The starting design is a 68-residue minibinder that lays its first helix and part of its sheet against the nickel-type superoxide dismutase maturation protease from Streptosporangiaceae.

Target: MRVRVEGESMSPALRPGDWLVVRRRARVRPGDVVVARLPGDSATMIVKRAAWADGDGWWLESDNQRAPGRRDSWDFGAVSASLVVGRVLFRYWPPRRGALRRAGH

Starting design: DDNDKEHIFKITIIGGLTLILKHYIDGELYQKYIVKASSKEIREKRIERYIELFAGPYKNAKIEIEEQ

Computed backbone of the complex, before any changes:
Amino acid sequence: MRVRVEGESMSPALRPGDWLVVRRRARVRPGDVVVARLPGDSATMIVKRAAWADGDGWWLESDNQRAPGRRDSWDFGAVSASLVVGRVLFRYWPPRRGALRRAGH
Amino acid sequence: DDNDKEHIFKITIIGGLTLILKHYIDGELYQKYIVKASSKEIREKRIERYIELFAGPYKNAKIEIEEQ
């Protein structure tokens, strides 16, 4: 699955226009970047970092808490595992240095 | 500059697992979150993360924690 990043909510790790490879139904660990459906609007997909497991779901955070219009689990709570579409494996385009994963979430 | 203003963070624990998280700037409510944790361990991690993310950028942030 290929996804293009929109907005600044995952900056600097992911920037607008980045193309991602996403593995659907992949196992998720703390620090992974995931694609999920927005709670209450399943037609909208979001890209967030899975900070920790919380109940049967995940606490999802934007890397950039100052991005305009960002929403994450601070706004809508833990996101059910059923809304998590997949795990981002890597940014394949454009070429850029930078770690995708964070340890210690 | 945001560091020229008074920043107060009020964290209220309700029923052991619910957090009301309020950020005041110069005495006015700027942002409010209400979040529920699935355990006390997750509650404590969330408090620590909230302070790090939202209070950490300000040198003179005041943090108040209250359990009801």
């Amino acid at each position: 699955m290929r996804v293009r990043v929109e907005g600044e909510s995952m900056s600097p790790a992911l920037r607008p226009g980045d193309w991602l490879v996403v593995r659907r139904r992949a196992r998720v660990r703390p620090g992974d970047v995931v694609v999920a459906r927005l709670p209450g609007d399943s037609a909208t997909m979001i890209v967030k970092r899975a900070a920790w497991a919380d109940g049967d779901g995940w606490w999802l955070e934007s890397d950039n808490q100052r991005a305009p219009g960002r929403r994450d689990s601070w706004d809508f709570g833990a996101v059910s595992a059923s809304l998590v579409v997949g795990r981002v494996l890597f940014r394949y385009w454009p070429p850029r240095r930078g770690a995708l994963r964070r340890a210690g979430h | 500059d945001d560091n020229d203003k008074e920043h107060i963070f009020k964290i209220t624990i309700i029923g052991g697992l619910t957090l009301i998280l309020k950020h005041y700037i110069d005495g006015e409510l700027y942002q409010k979150y209400i979040v529920k944790a699935s355990s006390k361990e997750i509650r404590e991690k969330r408090i620590e993360r909230y302070i790090e993310l939202f209070a950490g950028p300000y040198k003179n942030a005041k943090i108040e924690i209250e359990e009801q």

The binder's L21, Y33, Y50, L53 and F54 gather around W74, on a helix of the target. The binder's V35, R46 and R49 cover W52 and W59 on the target's strands, and the two arginines form salt bridges with the target's D54 and E61, respectively.

Nothing here is measured in a lab: every structure and every outcome is computed. Each step makes a mutation in the template, meaning the best design so far, and is compared with it.

Is K45F likely to improve, impair or maintain binding?

Prediction: Likely impairs. K45, on the binder's first helix, only grazes the target's W52. Phenylalanine could in principle stack on that ring, but the variant has no reliable pose, so the cause of the loss is unclear. The template keeps K45.

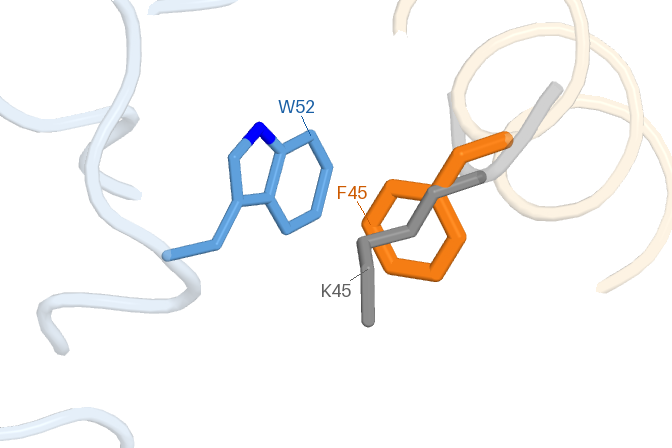
K45F beside the target's W52, with the old side chain in gray, the new one in orange and target residues in blue. Each close-up shows one of several predicted models, with close polar atoms joined by dashes; the discussion ignores those that don't recur across predictions.

After F54V, does the binder hold the target more or less avidly?

Prediction: Much less avidly, it seems. The binder's F54 rests against the target's W74 from the same helix. Valine is shorter and less suited to helices, so it may fail to reach the tryptophan. No dependable complex emerges, and F54 stays.

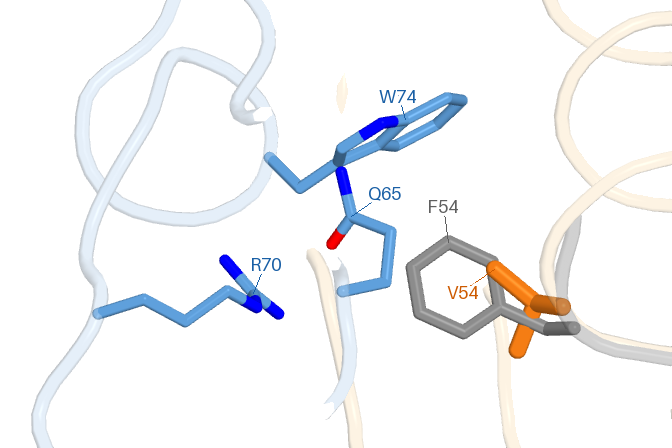
F54V overlaid on the template's pose, near the target's Q65, R70 and W74.

True or false: R49K strengthens binding.

Prediction: False; binding gets weaker. The binder's R49 lies against the target's W52, E61 and W74 and pairs with the charge of E61, although the target's positive R102 is close. Lysine keeps the charge but lacks the flat guanidinium group that sits well on aromatic rings, which may matter here. Its placement is uncertain, and R49 stays.

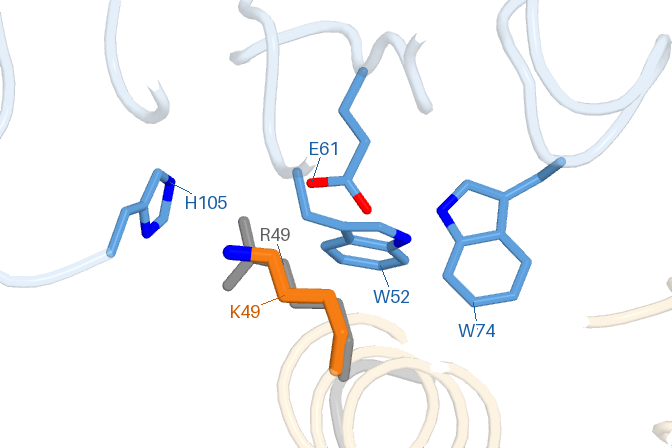
R49K with the target's W52, E61, W74 and H105.

Does R46E improve, impair or maintain binding?

Prediction: Likely improves. On the binder's helix, R46 touches the target's W52, W59 and W74 and forms a salt bridge with D54. Of these contacts, glutamate keeps only W59, and it puts a negative charge near D54. The contacts do not explain the gain, though it suggests that the salt bridge is dispensable. R46E enters the template.

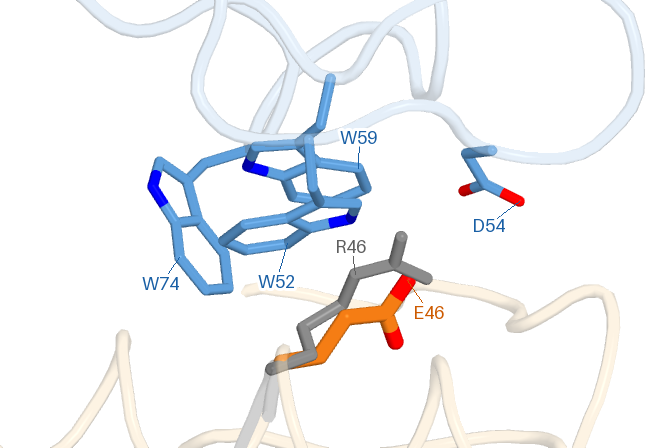
R46E among the target's W52, D54, W59 and W74.

With R49N, is the target bound more or less avidly?

Prediction: Far less avidly, it seems. Asparagine is short and neutral, so it cannot reproduce the arginine's salt bridge to the target's E61 and may cover less of W52 and W74. This template may depend on those contacts, but there is no trustworthy pose to check. R49 remains.

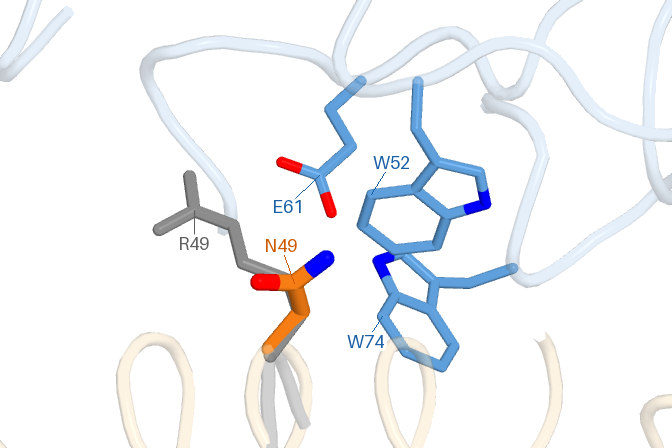
R49N superimposed on the template's pose, with the target's W52, E61 and W74.

True or false: K45L tightens binding.

Prediction: False; binding gets much weaker. In the current template, the binder's K45 lies against the target's W52. Leucine offers a greasy surface, but it is branched and uncharged, and the variant finds no convincing pose. The mutation is dropped.

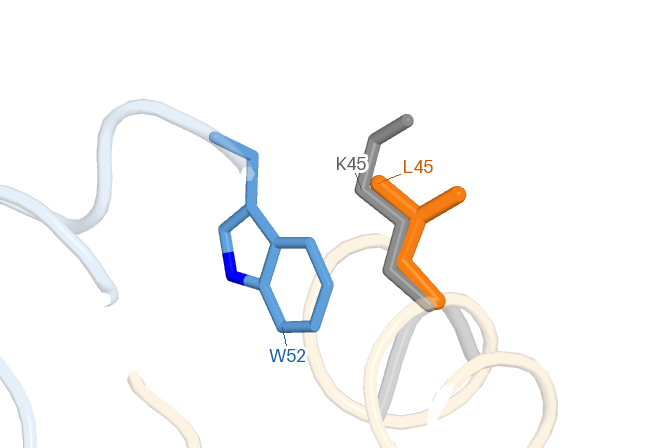
K45L placed on the template's pose, next to the target's W52.

Estimate whether K45A improves, impairs or maintains binding.

Prediction: Likely impairs, by a wide margin. Alanine suits a helix but removes most of the chain that meets the target's W52, and the pose is again uncertain. Since aromatic, branched and small replacements all lose, lysine's flexible reach or its charge probably matters. K45 stays.

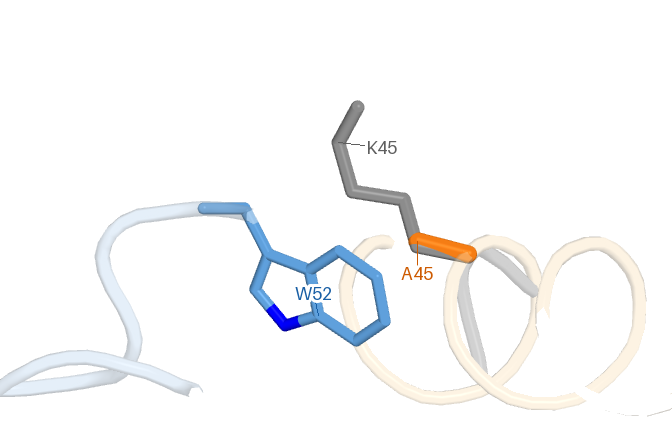
K45A overlaid on the template's pose, beside the target's W52.

After S38D, is binding more or less avid?

Prediction: Much less avid, it seems. S38, in a binder loop, hydrogen-bonds to the target's D54. Aspartate replaces a hydroxyl donor with a negative charge, which plausibly repels D54, though no reliable complex is available to confirm it. The template keeps serine.

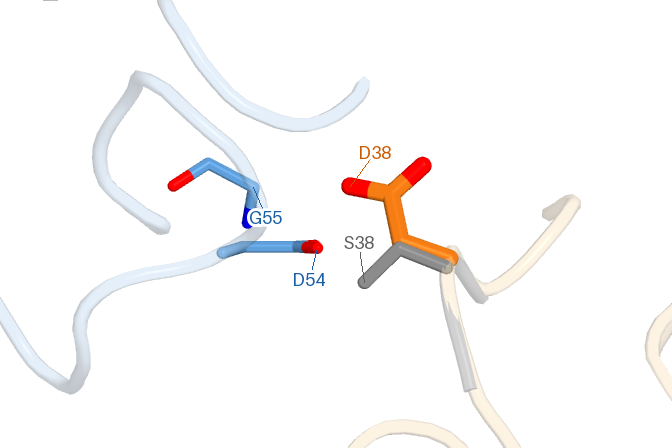
S38D laid onto the template's pose, by the target's D54 and G55.

True or false: R49Y strengthens binding.

Prediction: False; binding weakens sharply. Tyrosine gives up the salt bridge to the target's E61 and brings a rigid ring to where the arginine meets W52 and W74. The ring may fit poorly, but the variant cannot be placed with confidence. R49 is retained.

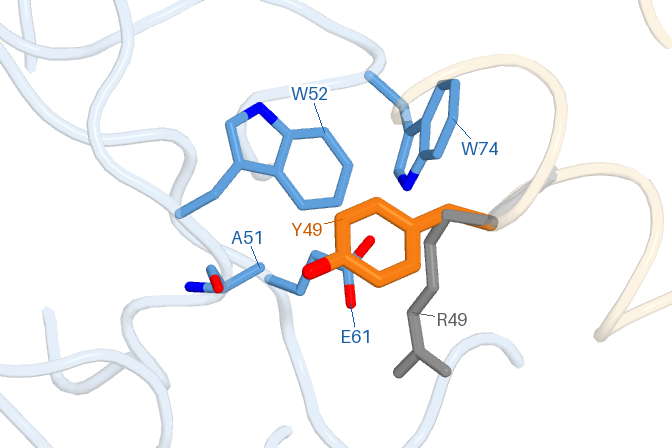
R49Y superimposed on the template's pose, with the target's A51, W52, E61 and W74.

Is L21F likely to improve, impair or maintain binding?

Prediction: Likely impairs, severely. L21 reaches from the binder's second strand to the target's W74. Phenylalanine is also hydrophobic but bulkier, and may crowd the side chains around that tryptophan. No settled pose results, and L21 stays.

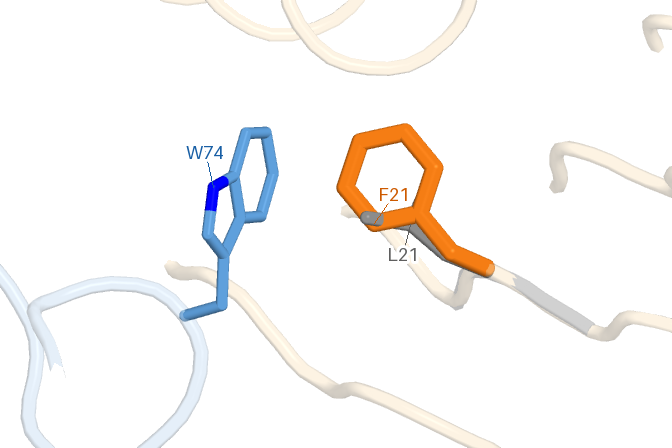
L21F placed on the template's pose, near the target's W74.

After Y50E, does the binder grip more or less avidly?

Prediction: Far less avidly, it seems. Y50, on the binder's helix, leans on the target's W74. Glutamate removes the ring and puts a charge in a largely nonpolar patch, a likely reason for the loss, although the variant's pose is unresolved. Y50 is kept.

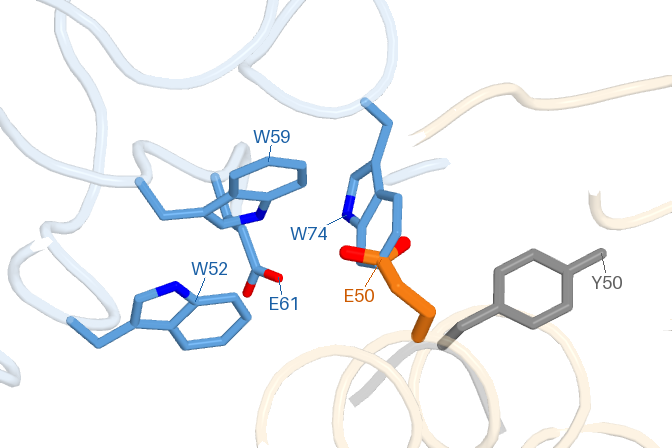
Y50E overlaid on the template's pose, with the target's W52, W59, E61 and W74.

True or false: Y33K strengthens binding.

Prediction: True, binding improves. Y33, on the binder's third strand, touches the target's W74 and hydrogen-bonds to R70. Lysine gives up that bond but keeps the W74 contact and forms a salt bridge with the target's D75. The new pairing apparently outweighs having a positive charge near R70. Y33K joins R46E in the template.

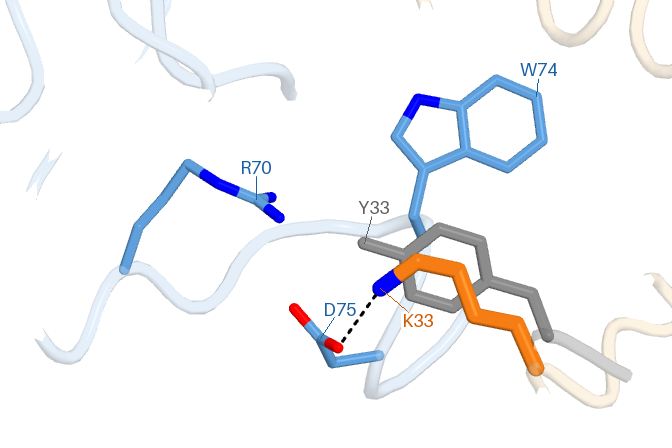
Y33K with the target's R70, W74 and D75.

Estimate whether E46M improves, impairs or maintains binding.

Prediction: Likely improves. The binder's E46 touches the target's W59 while sitting near the like charge of D54. Methionine removes that charge and lies against both W52 and W59. A flexible, nonpolar chain seems to suit these tryptophans, and relief of repulsion may help too. M46 is carried forward.

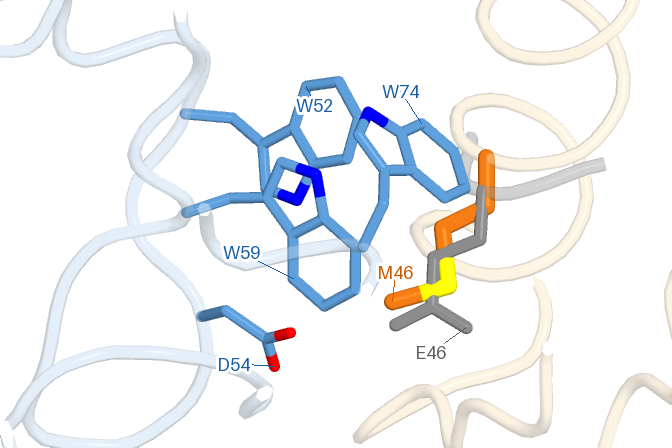
E46M among the target's W52, D54, W59 and W74.

With K33 and M46 in place, does R49K make binding more or less avid?

Prediction: Less avid, it seems. This time lysine has a clear pose, keeping the arginine's contacts with the target's W52, E61 and W74, salt bridge included. It also avoids the target's R102, and the binder's Y58 gains a hydrogen bond to the target's R66. These contacts leave the decline unexplained. R49 stays.

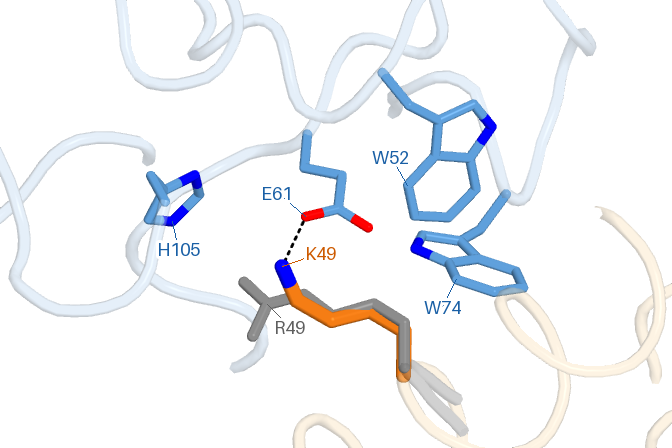
R49K in the updated template, with the target's W52, E61, W74 and H105.

True or false: on this same template, R49N strengthens binding.

Prediction: True, binding improves. Asparagine still touches the target's W52 and E61, trades the salt bridge for a hydrogen bond to E61, and carries no charge to oppose R102. It lets go of W74, which the binder's M46 now reaches. The binder's L53 shifts from Q65 and W74 to E61, and its P57 meets the target's R66.

The same mutation fares badly earlier, so Y33K, E46M or both probably allow this repacking; the steps do not separate them. R49N enters the template.

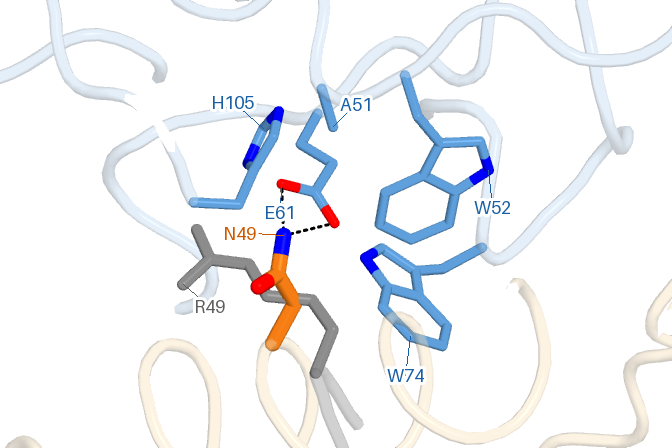
R49N in the updated template, with the target's A51, W52, E61, W74 and H105.

Does F54Y improve, impair or maintain binding?

Prediction: Likely impairs, and heavily. The binder's F54 now lies against the target's Q65 and W74. Tyrosine keeps both contacts and adds a hydrogen bond to Q65, while the binder's L53 regains its Q65 contact. Nothing in those gains accounts for the loss, though partly burying a hydroxyl could be costly. F54 stays.

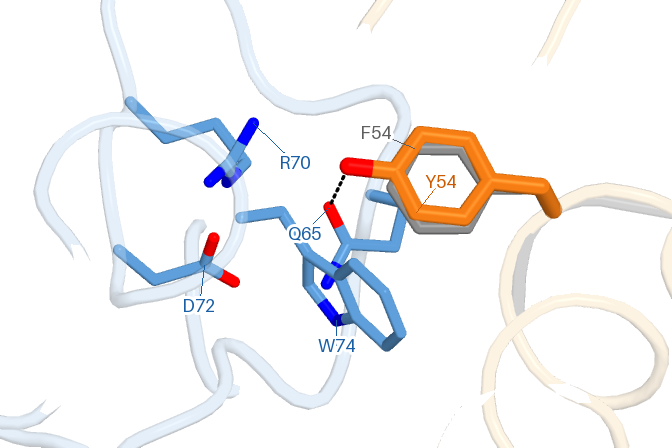
F54Y with the target's Q65, R70, D72 and W74.

The best design carries Y33K+R46M+R49N relative to the start. It is predicted to bind far better, with a confidently modelled interface.

Final design: DDNDKEHIFKITIIGGLTLILKHYIDGELYQKKIVKASSKEIREKMIENYIELFAGPYKNAKIEIEEQ

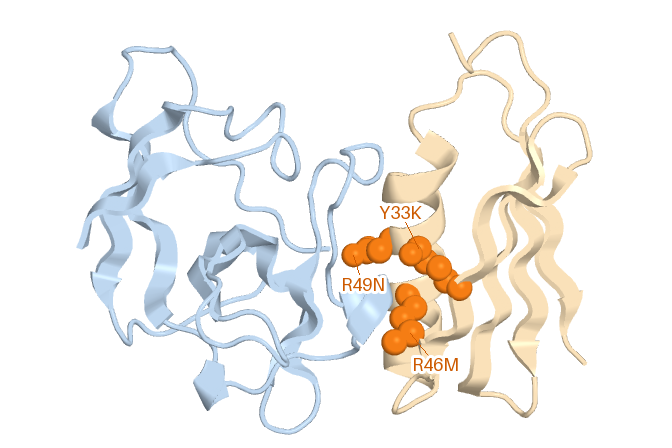
The final complex, with the target in pale blue, the binder in pale orange and the side chains that differ from the start as orange spheres.

The predictions favor a close-fitting, mostly nonpolar cover for the target's tryptophans. The binder's L21, K33, V35, M46, Y50 and F54 surround W74, while V35 and M46 cover W59, and I42, K45, M46 and N49 meet W52. Leucine is preferred at binder position 21, lysine at 45, flexible methionine at 46, tyrosine at 50 and phenylalanine at 54.

Around that patch, they favor polar partners for the target's acids: lysine at 33 for D75, serine at 38 for D54 and, once K33 and M46 are present, asparagine at 49 for E61. The binder's D2, P57 and Y58 also meet the target's R66, though none is tested by mutation.

The predictions argue against an acid at 38 or 50, a ring at 21, lysine or tyrosine at 49, the tested replacements for K45, and either shrinking F54 or adding a hydroxyl to it. An extra hydrogen bond or salt bridge does not guarantee better predicted binding, and a mutation that loses on one template may gain once other positions change.